Side-chain changes in a minibinder against a focal adhesion targeting domain

The target is the focal adhesion kinase targeting (FAT) domain-containing protein from Euteleostomi.

Target sequence: MLWDDIPEPEFPKKPQNPSQIEGTQKLLNKDLANLISKMRLAQQNSGTSLSSEFQRQMLTASHALAVDAKNLLDAVDQAKLQANLAKPCSE

Starting binder sequence: RSERLRRLLEELVDEDLSDEEIEEIVDELFDVAEERGISAVDRIRIIIAFTVKNKKLSKEMARILARGLAEGVEGGNASELRRLVRSIASQLS

Co-folded model of the target and the binder:
């Protein structure tokens, strides 16, 4: 049997675990939305006694966003390595 | 489309948005950006820079934001992300 009869290749261009990448992107989206909300609250409360608390929440939110962005890029890099290892020895 | 991406960014800076509305807009922004082939680093940079500029954050708030971003990427093995996010954090401070 020829491989040409398979409609889709077994070596996708995207990661072998696309749900992991999608889940990490979804988490990143929530982190970013939370950061934006905290930025708004910090701006709205800059002249109030709550200013320090919302600035702390903004710091925490930005830290979480950066950590999750790093994790996404690590997952993408891992998928690239697996795609290269999974490719036939074409050359 | 670039116009659709720009409109979503403009909606995102609306001061009357609920947290749920913000999340929905961010989800759509990422879907559109992925269709356009925009990298995750560039998506984060664009959204943060646009939000900071349109919310007119104080210098102190921008410094806090930049510090959180820089600390979050420390210790990662994605050198491109670390350098780029640190550069974004410097520009925000």
């Amino acid at each position: 049997m020829l491989w040409d009869d398979i409609p889709e290749p077994e070596f996708p261009k995207k990661p072998q675990n696309p749900s992991q990448i999608e889940g990490t992107q979804k988490l990143l989206n929530k982190d970013l939305a939370n950061l934006i909300s905290k930025m708004r609250l910090a701006q709205q409360n800059s002249g109030t006694s709550l200013s320090s608390e919302f600035q702390r929440q903004m710091l925490t939110a930005s830290h979480a966003l950066a950590v999750d962005a790093k994790n996404l890029l690590d997952a993408v890099d891992q998928a690239k390595l697996q795609a290269n290892l999974a490719k036939p020895c074409s050359e | 489309r670039s116009e659709r991406l720009r409109r979503l960014l403009e909606e995102l800076v609306d001061e009357d948005l609920s947290d749920e509305e913000i999340e929905e807009i961010v989800d759509e922004l990422f879907d559109v950006a992925e269709e356009r082939g925009i990298s995750a680093v560039d998506r984060i940079r664009i959204i943060i820079a646009f939000t900071v500029k349109n919310k007119k954050l104080s210098k102190e708030m921008a410094r806090i934001l930049a510090r959180g971003l820089a600390e979050g990427v420390e210790g990662g093995n994605a050198s491109e992300l670390r350098r780029l996010v640190r550069s974004i954090a410097s520009q925000l401070s």

All structures and outcomes here are computed, so the verdicts reflect predictions and not measured affinities.

The first candidate, Ile47→Val + Gly76→Ser, greatly outperforms the starting design in silico. In binder helix 3, Val47 keeps isoleucine's contact with target Leu32 and adds Ile36, suggesting that the shorter branched side chain seats well on this hydrophobic patch. Loop residue Ser76 rests against target Lys70, which glycine only grazed. Either mutation could be responsible, and both enter the baseline, the best design so far.

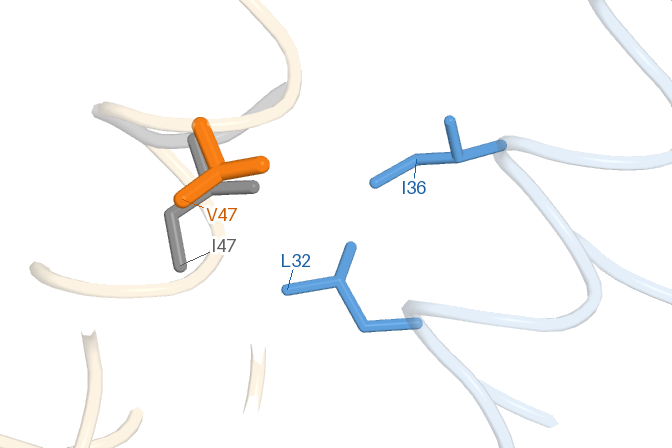
Ile47→Val beside target Leu32 and Ile36, with the old side chain gray, the new one orange and target residues blue. Here and below, any dashes link polar atoms that lie close in one sampled model; the text follows the consensus of the predictions, so the two can differ.

With Leu17→Ala + Ala40→Ile, predicted affinity is higher. Binder loop position 17 hydrogen-bonds to target Arg40 through its backbone, so the bond survives the smaller side chain. In helix 3, Ile40 packs against target Leu72 and Leu73, plausibly filling hydrophobic space that alanine left open. Binder Asp19 also gains a salt bridge to target Arg40. Both mutations are carried forward.

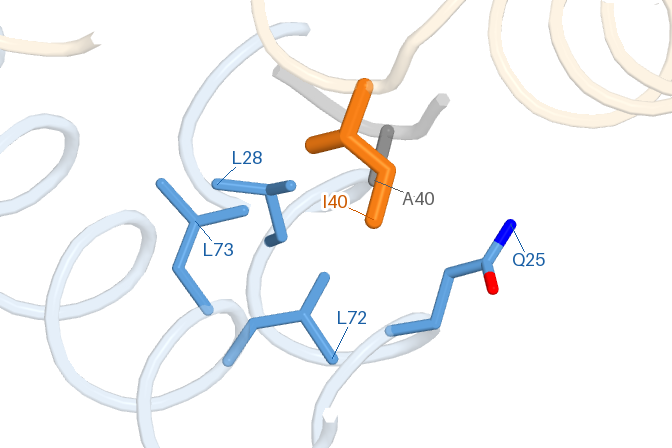
Ala40→Ile with target Gln25, Leu28, Leu72 and Leu73.

Thr51→Val + Leu81→Phe leaves predicted binding essentially unchanged. Val51 in helix 3 adds target Ile36 to its Met39 contact, while Phe81 in helix 5 keeps target Leu73 and trades Lys70 for Ala69. Both sites appear to accept these nonpolar replacements, but the baseline stays as it is.

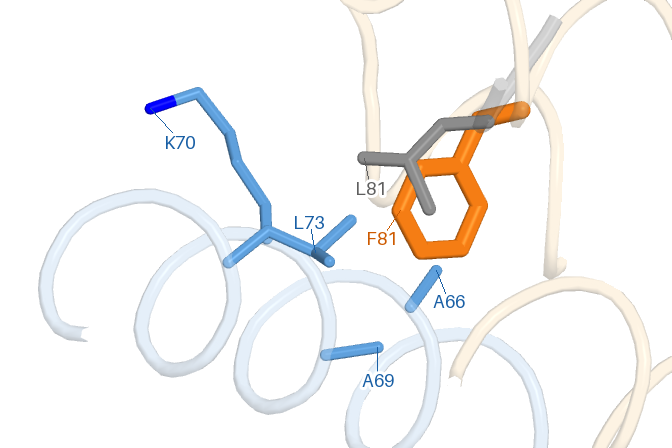
Leu81→Phe with target Ala66, Ala69, Lys70 and Leu73.

Glu11→Arg + Lys55→Trp + Leu65→Ile + Arg67→Glu is predicted to boost binding. At the end of helix 3, lysine lay against target Arg40, a like charge, whereas Trp55 spreads across Ile36, Met39 and Arg40. An aromatic ring suits both the hydrophobic surface and the arginine. In helix 4, Ile65 exchanges target Leu35 for Met39 and Met58 and gains a backbone hydrogen bond to Ser62. Position 67 still touches target Leu59, and position 11 has no stable contact with either side chain. The new packing is a likely explanation, though no mutation is isolated. All four join the baseline.

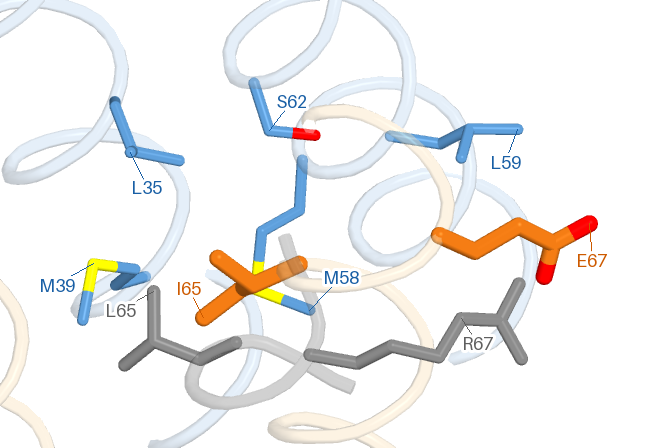
Leu65→Ile and Arg67→Glu with target Leu35, Met39, Met58, Leu59 and Ser62.

Predicted binding is reduced by Ile44→Leu + Val47→Phe, both in helix 3. Position 44 moves from target Leu28 to Leu65, and Phe47 holds target Leu32 but loses Ile36. Since both replacements are hydrophobic, shape is the probable difficulty. The baseline keeps Ile44 and Val47.

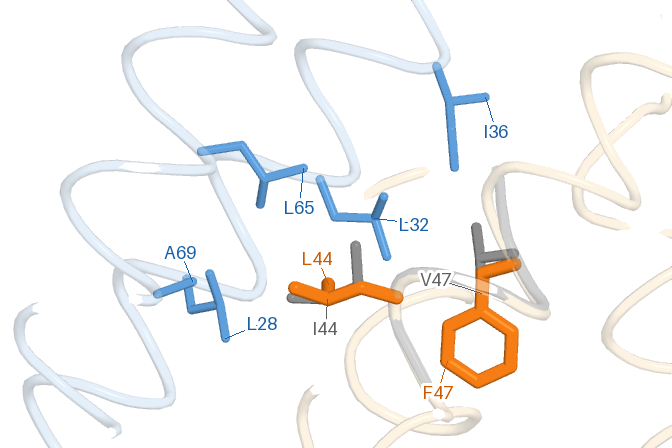
Ile44→Leu and Val47→Phe with target Leu28, Leu32, Ile36, Leu65 and Ala69.

For Glu23→Gln + Glu35→Arg + Lys53→Glu + Val73→Ile, predicted affinity stays about level. Gln23 in helix 2 retains target Ala33 but releases Lys30, and Ile73 in helix 4 makes firmer contact with target Ala66. The charge reversals at binder positions 35 and 53 involve no lasting target contact. These mutations are not retained.

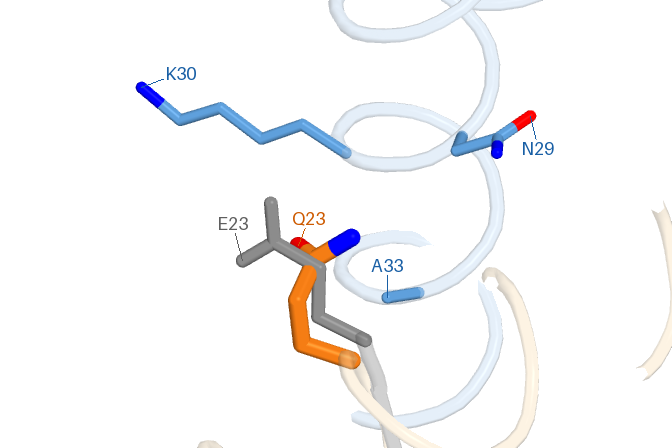
Glu23→Gln with target Asn29, Lys30 and Ala33.

The candidate Val26→Trp + Gly68→Leu underperforms severely in silico. No reliable binding pose emerges, so only the old contacts offer clues. Val26 in helix 2 fits against target Asn29, Leu32 and Ala33, and Gly68 in helix 4 skims target Leu59, Ser62, His63 and Ala66. Added bulk at either site could hold the helices apart. The baseline stands.

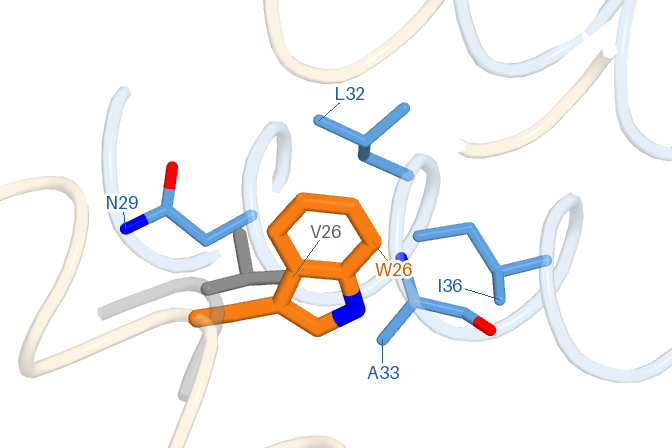
Val26→Trp laid onto the earlier design's pose, with target Asn29, Leu32, Ala33 and Ile36.

Asp19→Glu + Val41→Ile + Leu57→Glu + Glu74→Ile is predicted to diminish binding. In helix 2, the longer Glu19 loses aspartate's hydrogen bond to target Ser37. Loop residue Leu57 covered target Met39 and Gln43, but the charged glutamate makes no stable contact. These losses seem to outweigh the firmer packing of Ile41 on target Leu73, while binder position 74 has no steady partner before or after. The candidate is dropped.

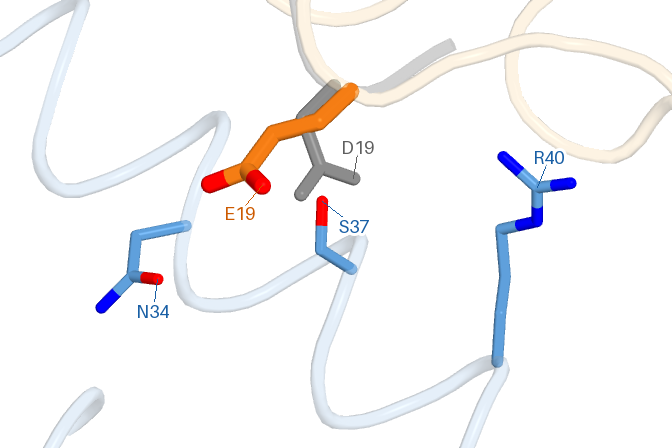
Asp19→Glu with target Asn34, Ser37 and Arg40.

With Asp27→Ile + Val47→Tyr + Ile64→Leu + Gly68→Met, predicted affinity is much lower, and the complex cannot be placed with confidence. Isoleucine cannot reproduce the side-chain hydrogen bond from binder Asp27 to target Asn29. Leu64 alters a helix 4 side chain that fitted target Gln55, Met58 and Leu59, while Tyr47 and Met68 bring bulk to sites where small residues served. Crowding is plausible but cannot be pinned on one mutation. None is kept.

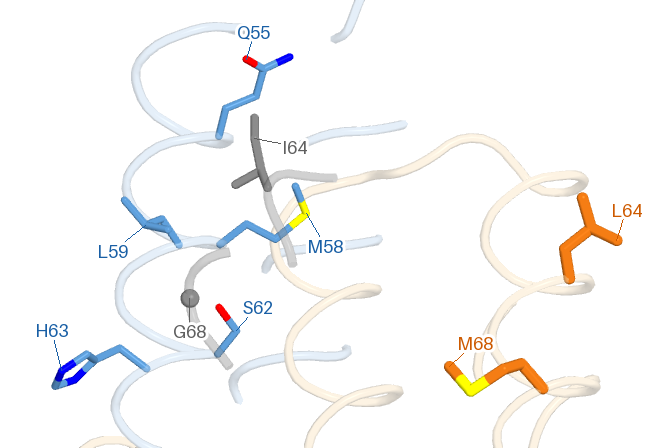
Ile64→Leu and Gly68→Met laid onto the earlier design's pose, with target Gln55, Met58, Leu59, Ser62 and His63.

Predicted binding falls sharply with Asp27→Leu + Leu81→Trp. Leu27 in helix 2 gives up the hydrogen bond to target Asn29 and touches Ala33 instead, while Trp81 trades target Lys70 for Ala66. The binder shifts, separating its Leu12 from target Ile36 and breaking the backbone hydrogen bonds from its Asp14 and Glu15 to target Arg40. The lost polar anchor or the large ring may displace it, so a local change can cost distant contacts. The baseline is retained.

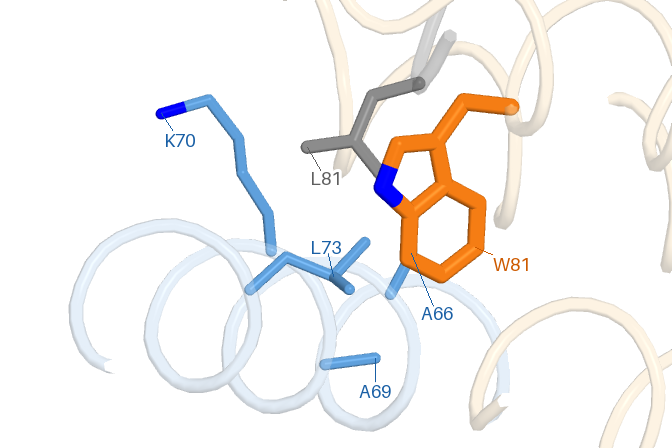
Leu81→Trp with target Ala66, Ala69, Lys70 and Leu73.

Ile22→Leu + Glu23→Gln + Phe30→Ile + Leu69→Met underperforms by a wide margin in silico. In helix 2, Phe30 spanned target Gln25, Leu28, Asn29 and Leu32, whereas isoleucine reaches only Asn29. Leu22 slides from target Ala33 toward Ser37 and Arg40, and Gln23 makes only glancing contact. Met69 in helix 4 preserves the packing on target Ser62, Leu65 and Ala66. Because Gln23 appeared earlier in a neutral candidate, the missing ring is a stronger suspect. The mutations are discarded.

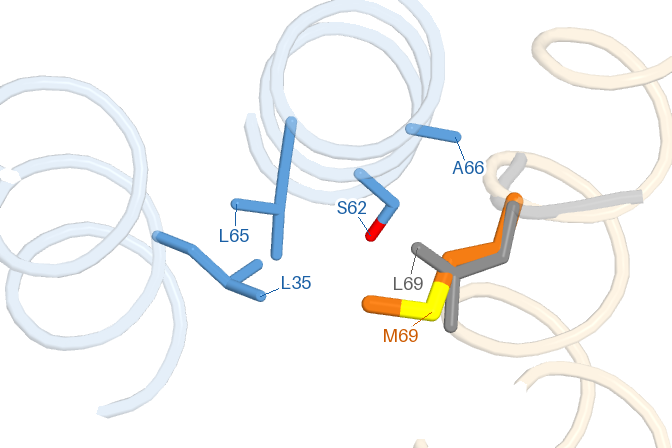
Leu69→Met with target Leu35, Ser62, Leu65 and Ala66.

Asp14→Ile + Phe30→Arg is predicted to diminish binding substantially. Loop residue Ile14 no longer makes the backbone hydrogen bond to target Arg40, perhaps because the acidic side chain helped position the loop. Arg30, like Ile30, retains only target Asn29. That two such different replacements lose the same contacts suggests a need for a broad nonpolar ring. The baseline does not change.

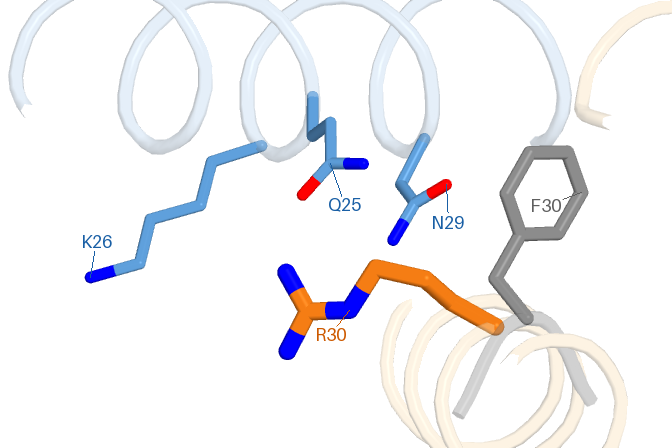
Phe30→Arg, with the old binder laid onto the new pose, beside target Gln25, Lys26 and Asn29.

For Ile40→Met + Gly68→Gln, predicted affinity is far lower. Met40 keeps target Leu72 and Leu73 and adds Leu28 and Ala69, and Gln68 presses on target Leu59 and Ser62. However, binder Ile64 loses target Gln55 and Met58, and binder Met61 loses target Ser46. A side chain at 68 may pry helix 4 away, which would fit the Leu68 and Met68 candidates too, although each includes other mutations. Ile40 and Gly68 remain.

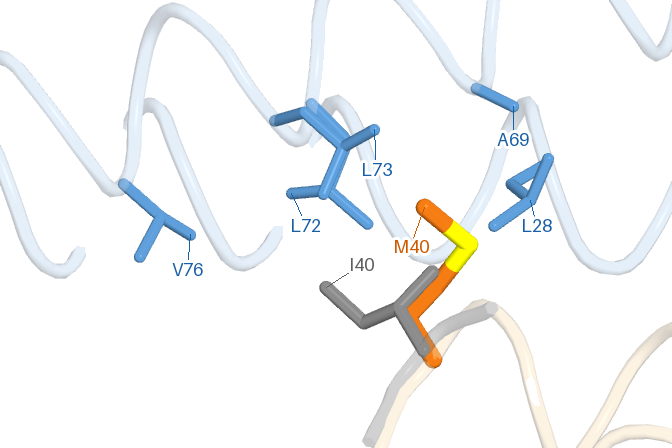
Ile40→Met with target Leu28, Ala69, Leu72, Leu73 and Val76.

Leu12→Glu + Val26→Ile + Glu80→Asp + Leu81→Ile produces a large drop in predicted binding. Glu12 in helix 1 abandons leucine's hydrophobic contact with target Ile36. Ile26 loses target Ala33, Ile81 loses target Ala69, and Asp80 gives up a faint contact with target Leu73. Binder Phe30 and Val47 also lose target Leu32 and Ile36, respectively, so the cost probably reflects loosened packing at several sites. The baseline is kept.

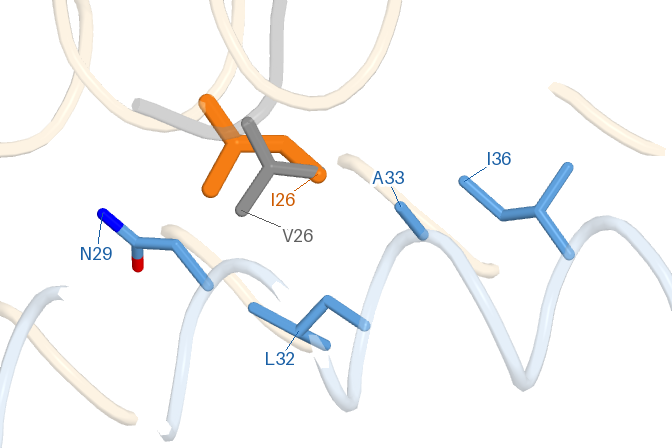
Val26→Ile with target Asn29, Leu32, Ala33 and Ile36.

With Arg36→Gln + Trp55→Phe, predicted binding is about the same. Binder position 36 has no persistent contact in either form. Phe55 covers target Ile36, Met39 and Arg40 as tryptophan does, suggesting that either aromatic ring can serve. The baseline keeps Arg36 and Trp55.

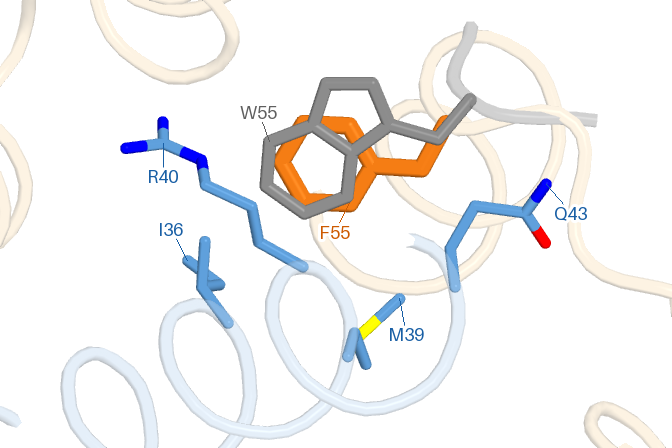
Trp55→Phe with target Ile36, Met39, Arg40 and Gln43.

Leu12→Pro + Glu67→Gln + Glu71→Arg + Leu81→Arg strongly underperforms in silico. Pro12 loses target Ile36 and may distort helix 1, and nearby binder Asp14 loses its bond to target Arg40. Arg81 forms a salt bridge with target Asp74 but forfeits the packing on Ala69, Lys70 and Leu73. In helix 4, Gln67 still touches target Leu59, and Arg71 only brushes Leu59 and His63. The new charge pair apparently cannot repay the lost packing, and the candidate is set aside.

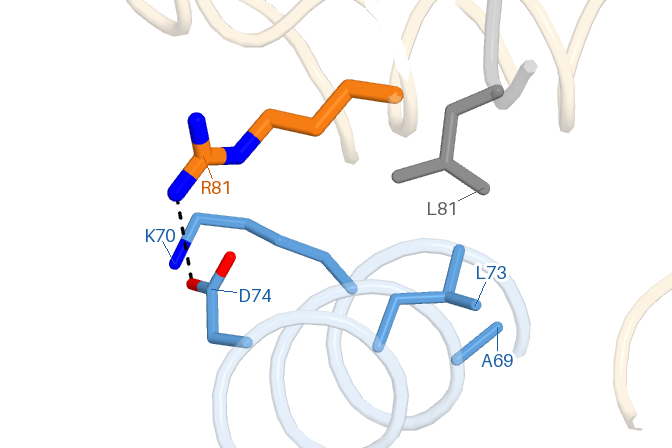
Leu81→Arg with target Ala69, Lys70, Leu73 and Asp74.

The best design overall is the fourth candidate, which carries Glu11→Arg + Leu17→Ala + Ala40→Ile + Ile47→Val + Lys55→Trp + Leu65→Ile + Arg67→Glu + Gly76→Ser. Its modelled interface is confident, and it greatly outperforms the starting design in silico.

Final binder sequence: RSERLRRLLERLVDEDASDEEIEEIVDELFDVAEERGISIVDRIRIVIAFTVKNWKLSKEMARIIAEGLAEGVEGSNASELRRLVRSIASQLS

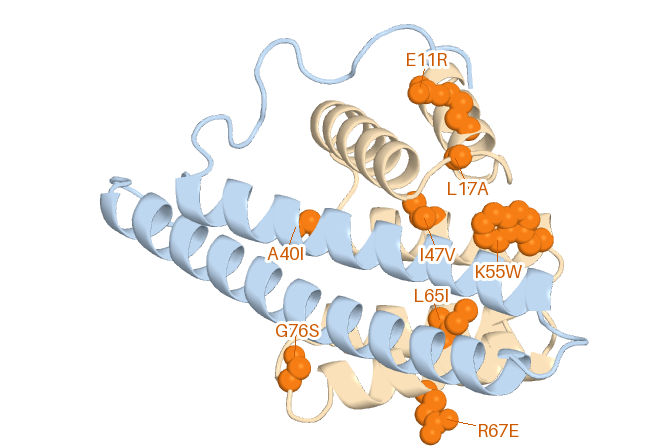
The final complex, with the target pale blue, the binder pale orange and side chains that differ from the start shown as orange spheres.

The predictions favor closely fitted hydrophobic side chains over the target's nonpolar surface. Target Leu28, Leu32 and Ile36 suit binder Leu12, Ile22, Val26, Phe30, Ile44 and Val47, with a ring at 30 and compact residues at 26 and 47. Target Ile36, Met39 and Arg40 suit tryptophan or phenylalanine at binder position 55. Binder Leu57, Met61, Ile64, Ile65 and Leu69 continue the cover from target Met39 across Met58 and Leu59 to Ala66. Around target Leu72 and Leu73, the favored binder residues are Ile40 and either leucine or phenylalanine at 81, with Ser76 against target Lys70.

The predictions also favor keeping the polar anchors: binder Asp19 to target Ser37, binder Asp27 to target Asn29, and the backbone of binder residues 14, 15 and 17 to target Arg40. They argue against replacing binder Gly68, placing large rings at 26 or 47, removing the ring at 30, or putting charges at 12, 57 or 81. Because every candidate combines mutations, these preferences remain inferences, best supported where different replacements at one position point the same way.